The surface this nanobody covers is mostly helical, with exposed tryptophans set among charged and polar side chains. It belongs to a tetratricopeptide repeat protein from Pseudomonas.

Target: MRFLLVLLVAGSMVGCTRWSMNHHLNSAYRAYDQGNCEAVMLELSEVDRESRNRPYIWPQTAMMRGLCLERTKFYLDAGQTYQWIINEFPKSEWAYRAKARIETLRILKFIPGPANNQAITTLPGTI

Starting nanobody: QVQLVESGGGVVQTGDSLMLSCTVSGHTFKSLNSGWFRQTPRKQREFVAAIRGIGGKTIYGNSVKGRFTVSRDNAKNMVYLRMNSLKPEDTAVYFCAVARFPFLPVTDPDVYDYWGQGTQVTVSS

The two are predicted to dock like this:
Amino acid sequence: MRFLLVLLVAGSMVGCTRWSMNHHLNSAYRAYDQGNCEAVMLELSEVDRESRNRPYIWPQTAMMRGLCLERTKFYLDAGQTYQWIINEFPKSEWAYRAKARIETLRILKFIPGPANNQAITTLPGTI
Amino acid sequence: QVQLVESGGGVVQTGDSLMLSCTVSGHTFKSLNSGWFRQTPRKQREFVAAIRGIGGKTIYGNSVKGRFTVSRDNAKNMVYLRMNSLKPEDTAVYFCAVARFPFLPVTDPDVYDYWGQGTQVTVSS
Repeated sequence: MRFLLVLLVAGSMVGCTRWSMNHHLNSAYRAYDQGNCEAVMLELSEVDRESRNRPYIWPQTAMMRGLCLERTKFYLDAGQTYQWIINEFPKSEWAYRAKARIETLRILKFIPGPANNQAITTLPGTI
Repeated sequence: QVQLVESGGGVVQTGDSLMLSCTVSGHTFKSLNSGWFRQTPRKQREFVAAIRGIGGKTIYGNSVKGRFTVSRDNAKNMVYLRMNSLKPEDTAVYFCAVARFPFLPVTDPDVYDYWGQGTQVTVSS
């Protein structure tokens, strides 16, 4: 039957994309638990490519990127990542967590404080 | 509602310089990826240059590397493309674009959510 062949092909393409995204997401969480942020970044790159039509996943993957940037001492990039979560998903639980991370980084002097505190310190902006 | 408006296009001679500007309104621009693309009637839209919102890294197409510079001014919500040593091959409509999600390849036009109307650049011999 011609219609069965068409349905099989279409179903296969959709299922493969979602499977691949979930596989890479799970692999990213395992890599994070092992302290392997290089692997996290590689796996999240695959998740991000496969989540273009799934914006609900973006604050979750961005949060993991921010945590890895923080762990590897890219504090400015981590802060900018957290700020993106806050700006784009302000009502999400990840925005709440991102605000807490930014405040901690500011208190520890790893990133510049709010405008009222800019005169006090300047942290090096590296990579 | 994000709106992008290009300006600074025109007719110039081979070897001239030109600066394009793109005004971004309706969104906090600071953490978003910004890109420049160009199109002629017979070709697919070509990647020209981009600047990442996170980290500020710049990326250039091979045909413009060393001649063009992308930059931005977050206080003015503007993206710039300085074009030096212009060639007739640079004749095209130039578009600015902004990507909401910062972790996708900036060279892929499909990742950009907001586009300007385009500005014509014509480089005569």

Numbering is sequential along each chain, without an antibody scheme. The structures are models, so every effect on binding is a prediction rather than a measurement.

Our first baseline reaches the target largely through CDR3. Its F103 rests against target A62, R65 and T81, while its R100 and D108 form salt bridges with target E88 and R52. Every replacement is in the nanobody, and a mutant that beats the baseline takes its place.

## Mutant 1

With I54→R in CDR2 and F103→E in CDR3, predicted binding is sharply reduced. I54 originally lies against target D77, Q80 and T81, with F103 nearby, but the mutant cannot be placed reliably. Putting charges where hydrophobic groups pack may be costly, though either could be responsible.

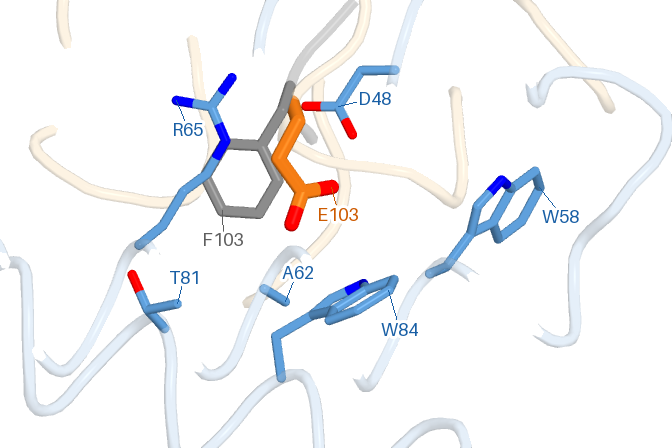
F103→E, overlaid on the earlier pose, is shown near target A62, R65 and T81, with the old side chain gray, the new one orange and target residues blue. Dashes in these pictures mark polar contacts in a single prediction; only those that persist from model to model count as bonds in the text.

## Mutant 2

S31→R in CDR1 and G55→M in CDR2 make the nanobody far less likely to bind, by the model. In the baseline, S31 touches target W84 and the G55 backbone hydrogen-bonds to target Q80. No dependable pose emerges, and either larger side chain might crowd the interface.

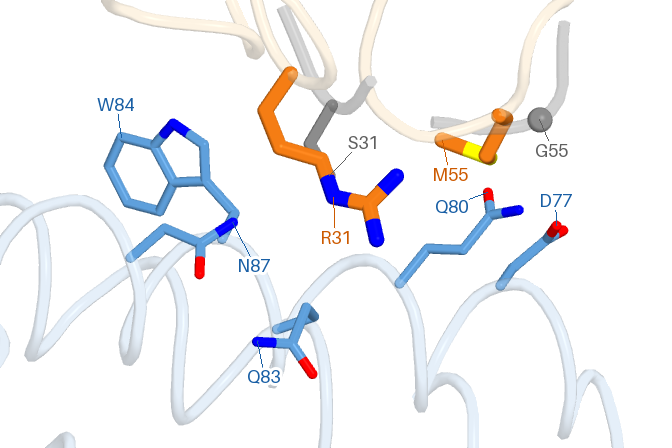
S31→R and G55→M are shown with target Q80, W84 and N87.

## Mutant 3

G55→P is expected to hurt. Proline touches target D77, but the backbone hydrogen bond to target Q80 disappears, as do the salt bridges from nanobody R100 and D108. Its rigid ring may deny CDR2 a shape that glycine allows.

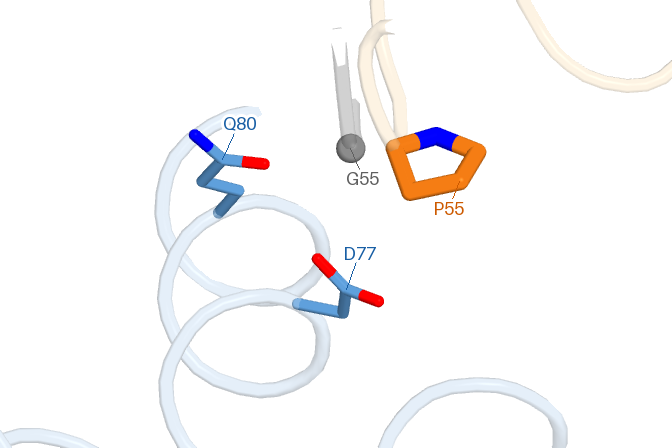
G55→P is shown with target D77 and Q80.

## Mutant 4

With F101→N and P109→S, both in CDR3, the modelled interface improves. F101 contacts target D48, W58 and W84; asparagine keeps only W58, while nanobody F103 now reaches W84. Position 109 has no lasting contact either way. A smaller neighbor may let F103 settle, or serine may relax the loop. Both replacements enter the baseline.

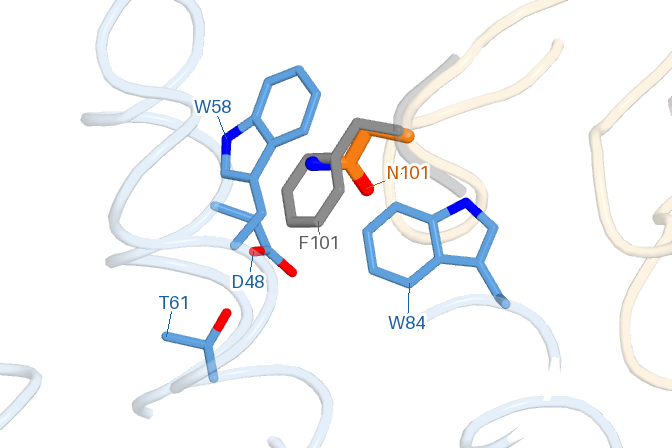
F101→N is shown with target D48, W58 and W84.

## Mutant 5

I54→L is expected to give a stronger binder. The side chain trades target D77 and T81 for W84, keeping Q80. As the pose shifts, nanobody N101 hydrogen-bonds to target D48 and nanobody L104 reaches target R49, although some contacts elsewhere loosen. Leucine branches farther from the backbone, which may suit the tryptophan surface. We carry it forward.

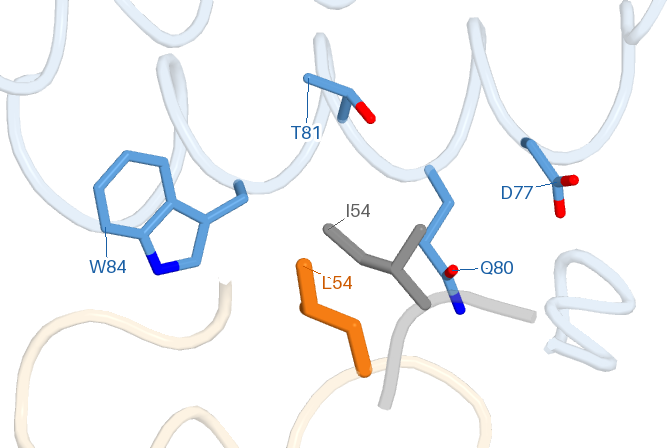
I54→L is shown with target D77, Q80, T81 and W84.

## Mutant 6

N101→Y greatly reduces predicted binding. Tyrosine keeps asparagine's hydrogen bond to target D48 and its contact with W58, and adds a hydrogen bond to T61 and packing against W84. Those gains don't explain the result. Taken with the earlier phenylalanine, it suggests that a large ring fits poorly here.

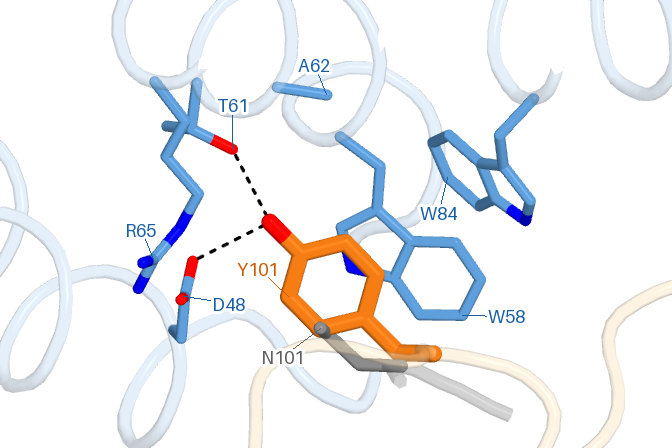
N101→Y is shown with target D48, W58, T61 and W84.

## Mutant 7

After K57→S in CDR2, predicted binding is essentially unchanged. Neither side chain holds a steady contact, and a new hydrogen bond from nanobody K30 to the backbone of target N87 brings no clear benefit. The baseline keeps lysine.

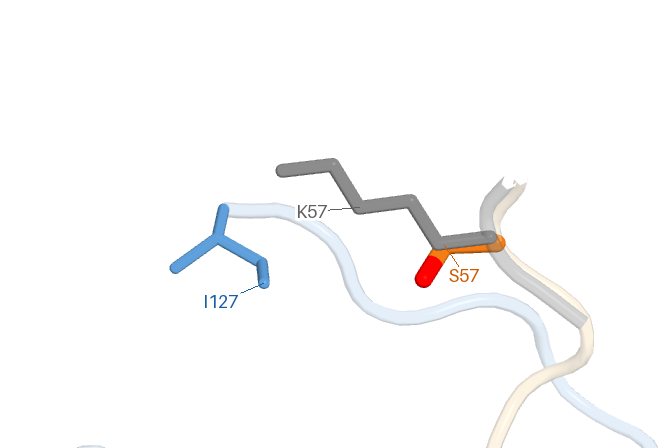
K57→S is shown with target I127.

## Mutant 8

F103→K with D110→N, both in CDR3, is expected to hurt badly. Baseline F103 nestles among target A62, R65, T81 and W84, and D110 makes a backbone hydrogen bond to target R52. The mutant's placement is uncertain. Lysine lacks a flat ring and brings positive charge near R65, a plausible problem, though D110→N may contribute.

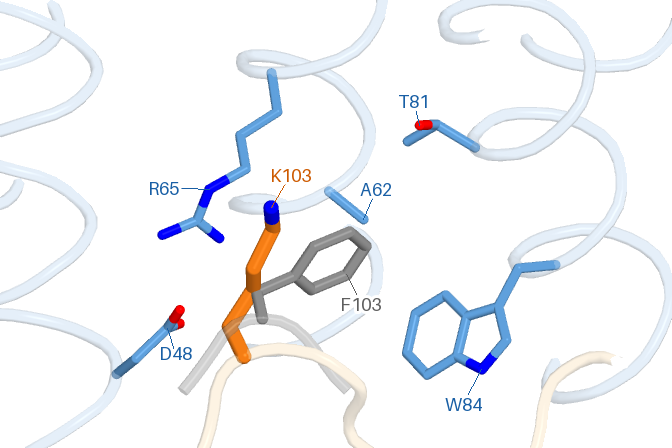
F103→K is shown with target A62, R65, T81 and W84.

## Mutant 9

With S31→P and N101→K, the modelled interface deteriorates severely. Baseline S31 only grazes target W84 and E88, while N101 engages target D48 and W58. The mutant finds no convincing pose. Proline could distort CDR1, or lysine could be too long despite the nearby acid.

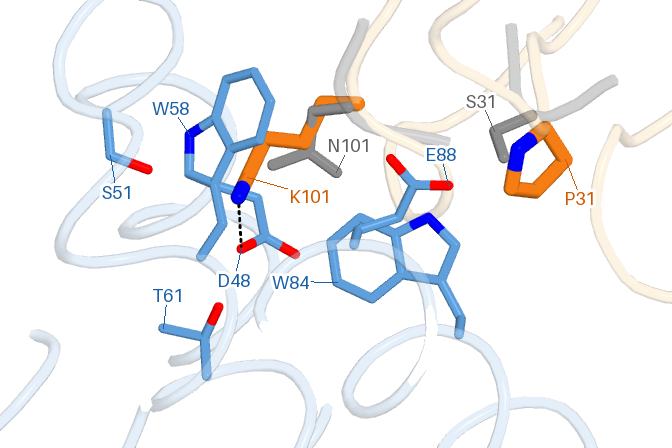
S31→P and N101→K are shown with target D48, W58, W84 and E88.

## Mutant 10

S31→R with K57→S is expected to make a weaker binder. Position 31 goes from a glancing contact to a backbone hydrogen bond with target E88, and position 57 still makes no steady contact. Since K57→S alone is neutral, arginine is the likely cause, perhaps through its bulk.

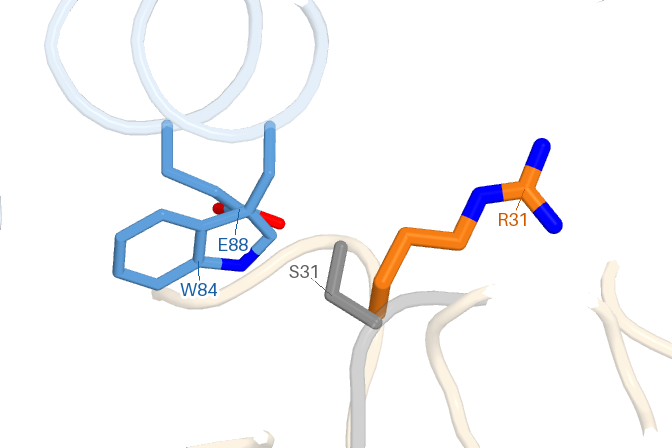
S31→R is shown with target W84 and E88.

## Mutant 11

For L54→E with Y112→F in CDR3, binding is much less likely, by the model. The pose moves, and glutamate gives up leucine's packing on target Q80 and W84, merely brushing N87. Position 112 loses its backbone hydrogen bond to target R52. Either loss could matter.

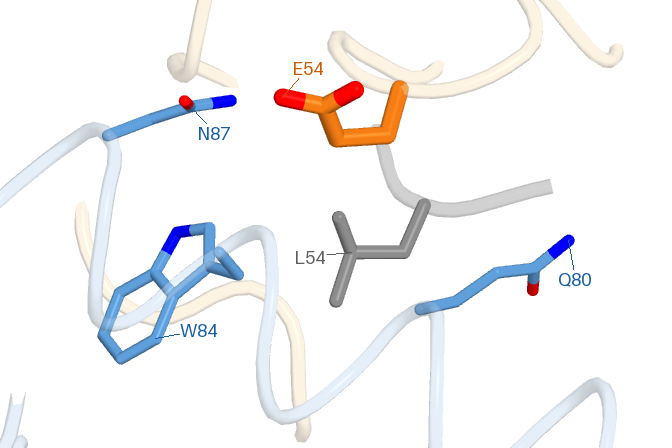
L54→E is shown with target Q80, W84 and N87.

## Mutant 12

N33→S in CDR1 and G53→V in CDR2 improve predicted binding. Valine adds a hydrophobic contact with target I120 where glycine has none; position 33 stays out of steady contact. In the adjusted pose, nanobody K30 and S31 lie against target N87, and S31 makes a backbone hydrogen bond to target W84. The replacements may help by reseating CDR1, and both join the baseline.

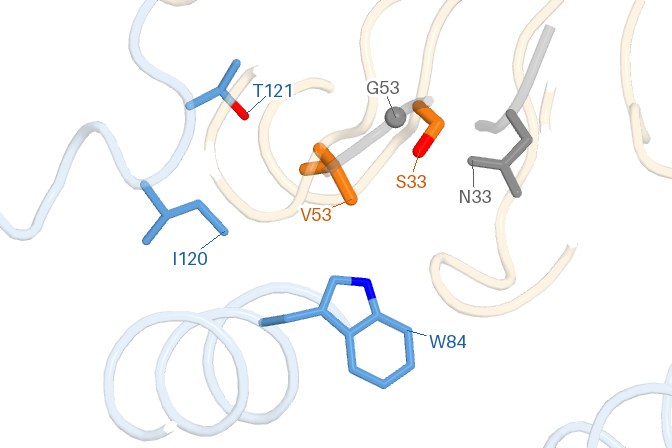
N33→S and G53→V are shown with target W84, I120 and T121.

## Mutant 13

V53→S with L54→F is expected to give a much weaker binder. Serine loses target I120, while phenylalanine still meets target Q80 and W84. The nanobody shifts, breaking its H27 hydrogen bond to target E88 and its CDR1 packing on target N87. Keeping a hydrophobic group at 54 does not appear sufficient.

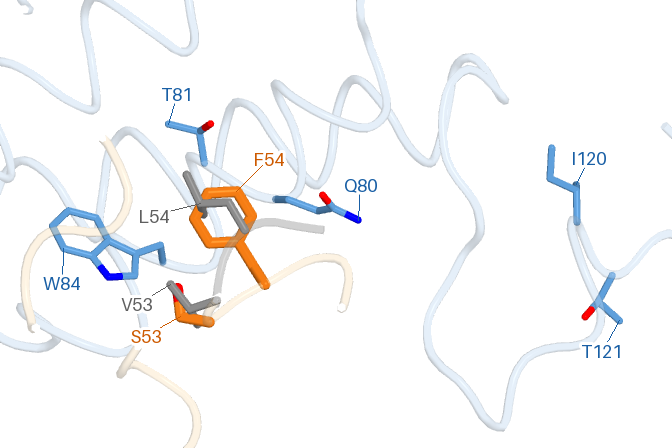
V53→S and L54→F are shown with target Q80, W84 and I120.

## Mutant 14

Predicted binding drops steeply with V53→L and L54→K. Position 53 leaves target I120, and lysine lies against target D77 instead of Q80 and W84. CDR1 also loses its packing on target N87. Approaching an acid may not repay the lost hydrophobic contact, though the replacements are not separated.

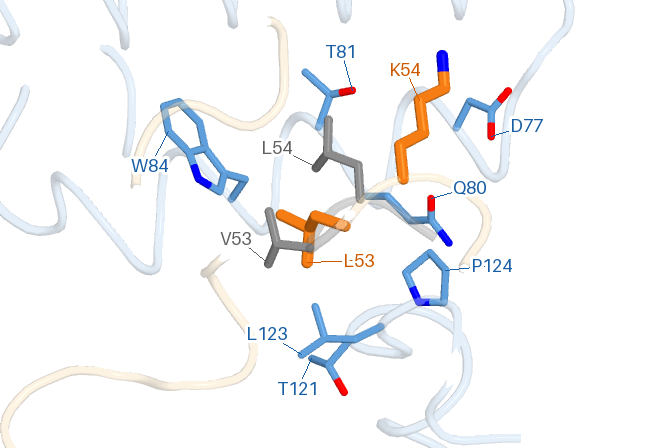
V53→L and L54→K are shown with target D77, Q80 and W84.

## Mutant 15

V53→I leaves predicted binding about the same. Isoleucine loses target I120 and only skims W84, and nanobody K30 parts from target N87. Those two lost contacts therefore seem dispensable. The baseline retains valine.

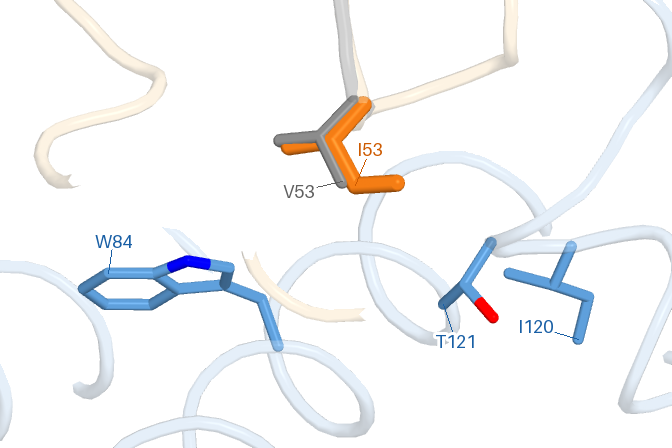
V53→I is shown with target W84, I120 and T121.

## Mutant 16

With S31→V and L54→S, the modelled interface deteriorates markedly. Valine loses the hydrogen bonds that S31 makes to target W84 and E88. Serine at 54 loses target W84 and scarcely reaches Q80. The pose shifts, and nanobody N101 loses its hydrogen bond to target D48. A missing hydroxyl and a shortened side chain are both plausible causes.

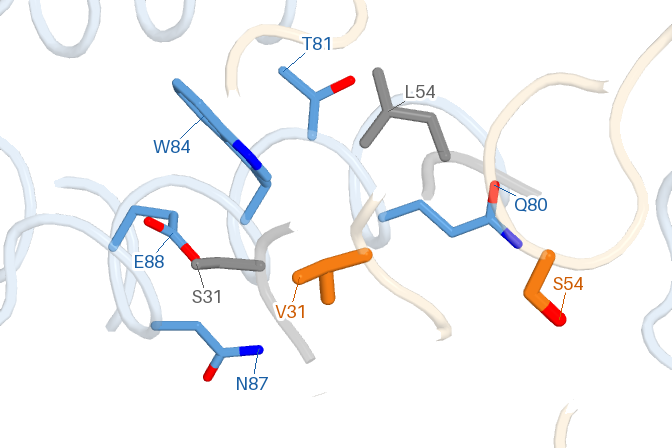
S31→V and L54→S are shown with target Q80, W84 and E88.

## What the target wants

The best design is mutant 12, carrying N33→S, G53→V, I54→L, F101→N and P109→S. Its predicted binding is greatly improved over the start, with a confidently modelled interface.

Final nanobody: QVQLVESGGGVVQTGDSLMLSCTVSGHTFKSLSSGWFRQTPRKQREFVAAIRVLGGKTIYGNSVKGRFTVSRDNAKNMVYLRMNSLKPEDTAVYFCAVARNPFLPVTDSDVYDYWGQGTQVTVSS

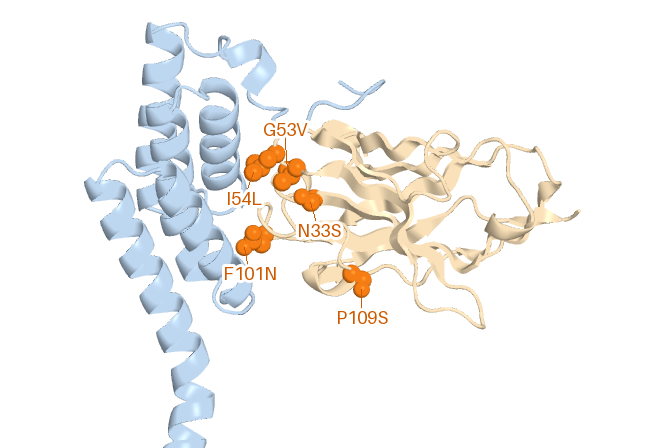
The final complex shows the target in pale blue, the nanobody in pale orange and the replaced side chains as orange spheres.

The predictions favor hydrophobic packing around target W84, supplied by nanobody L54, P102 and F103, with that phenylalanine also covering target A62, R65 and T81. They favor a compact polar asparagine at nanobody 101, beside target D48 and W58. In CDR2, valine or isoleucine serves at 53, and glycine at 55 allows a backbone hydrogen bond to target Q80.

Polar contacts complete the modelled interface: nanobody H27, S31 and R100 engage target E88, while nanobody D113 and the nearby backbone hold target R52.

The models argue against large rings at nanobody 101, proline at 55 and probably arginine at 31. Charges at 54 or 103 also look risky, though that evidence comes entirely from paired replacements.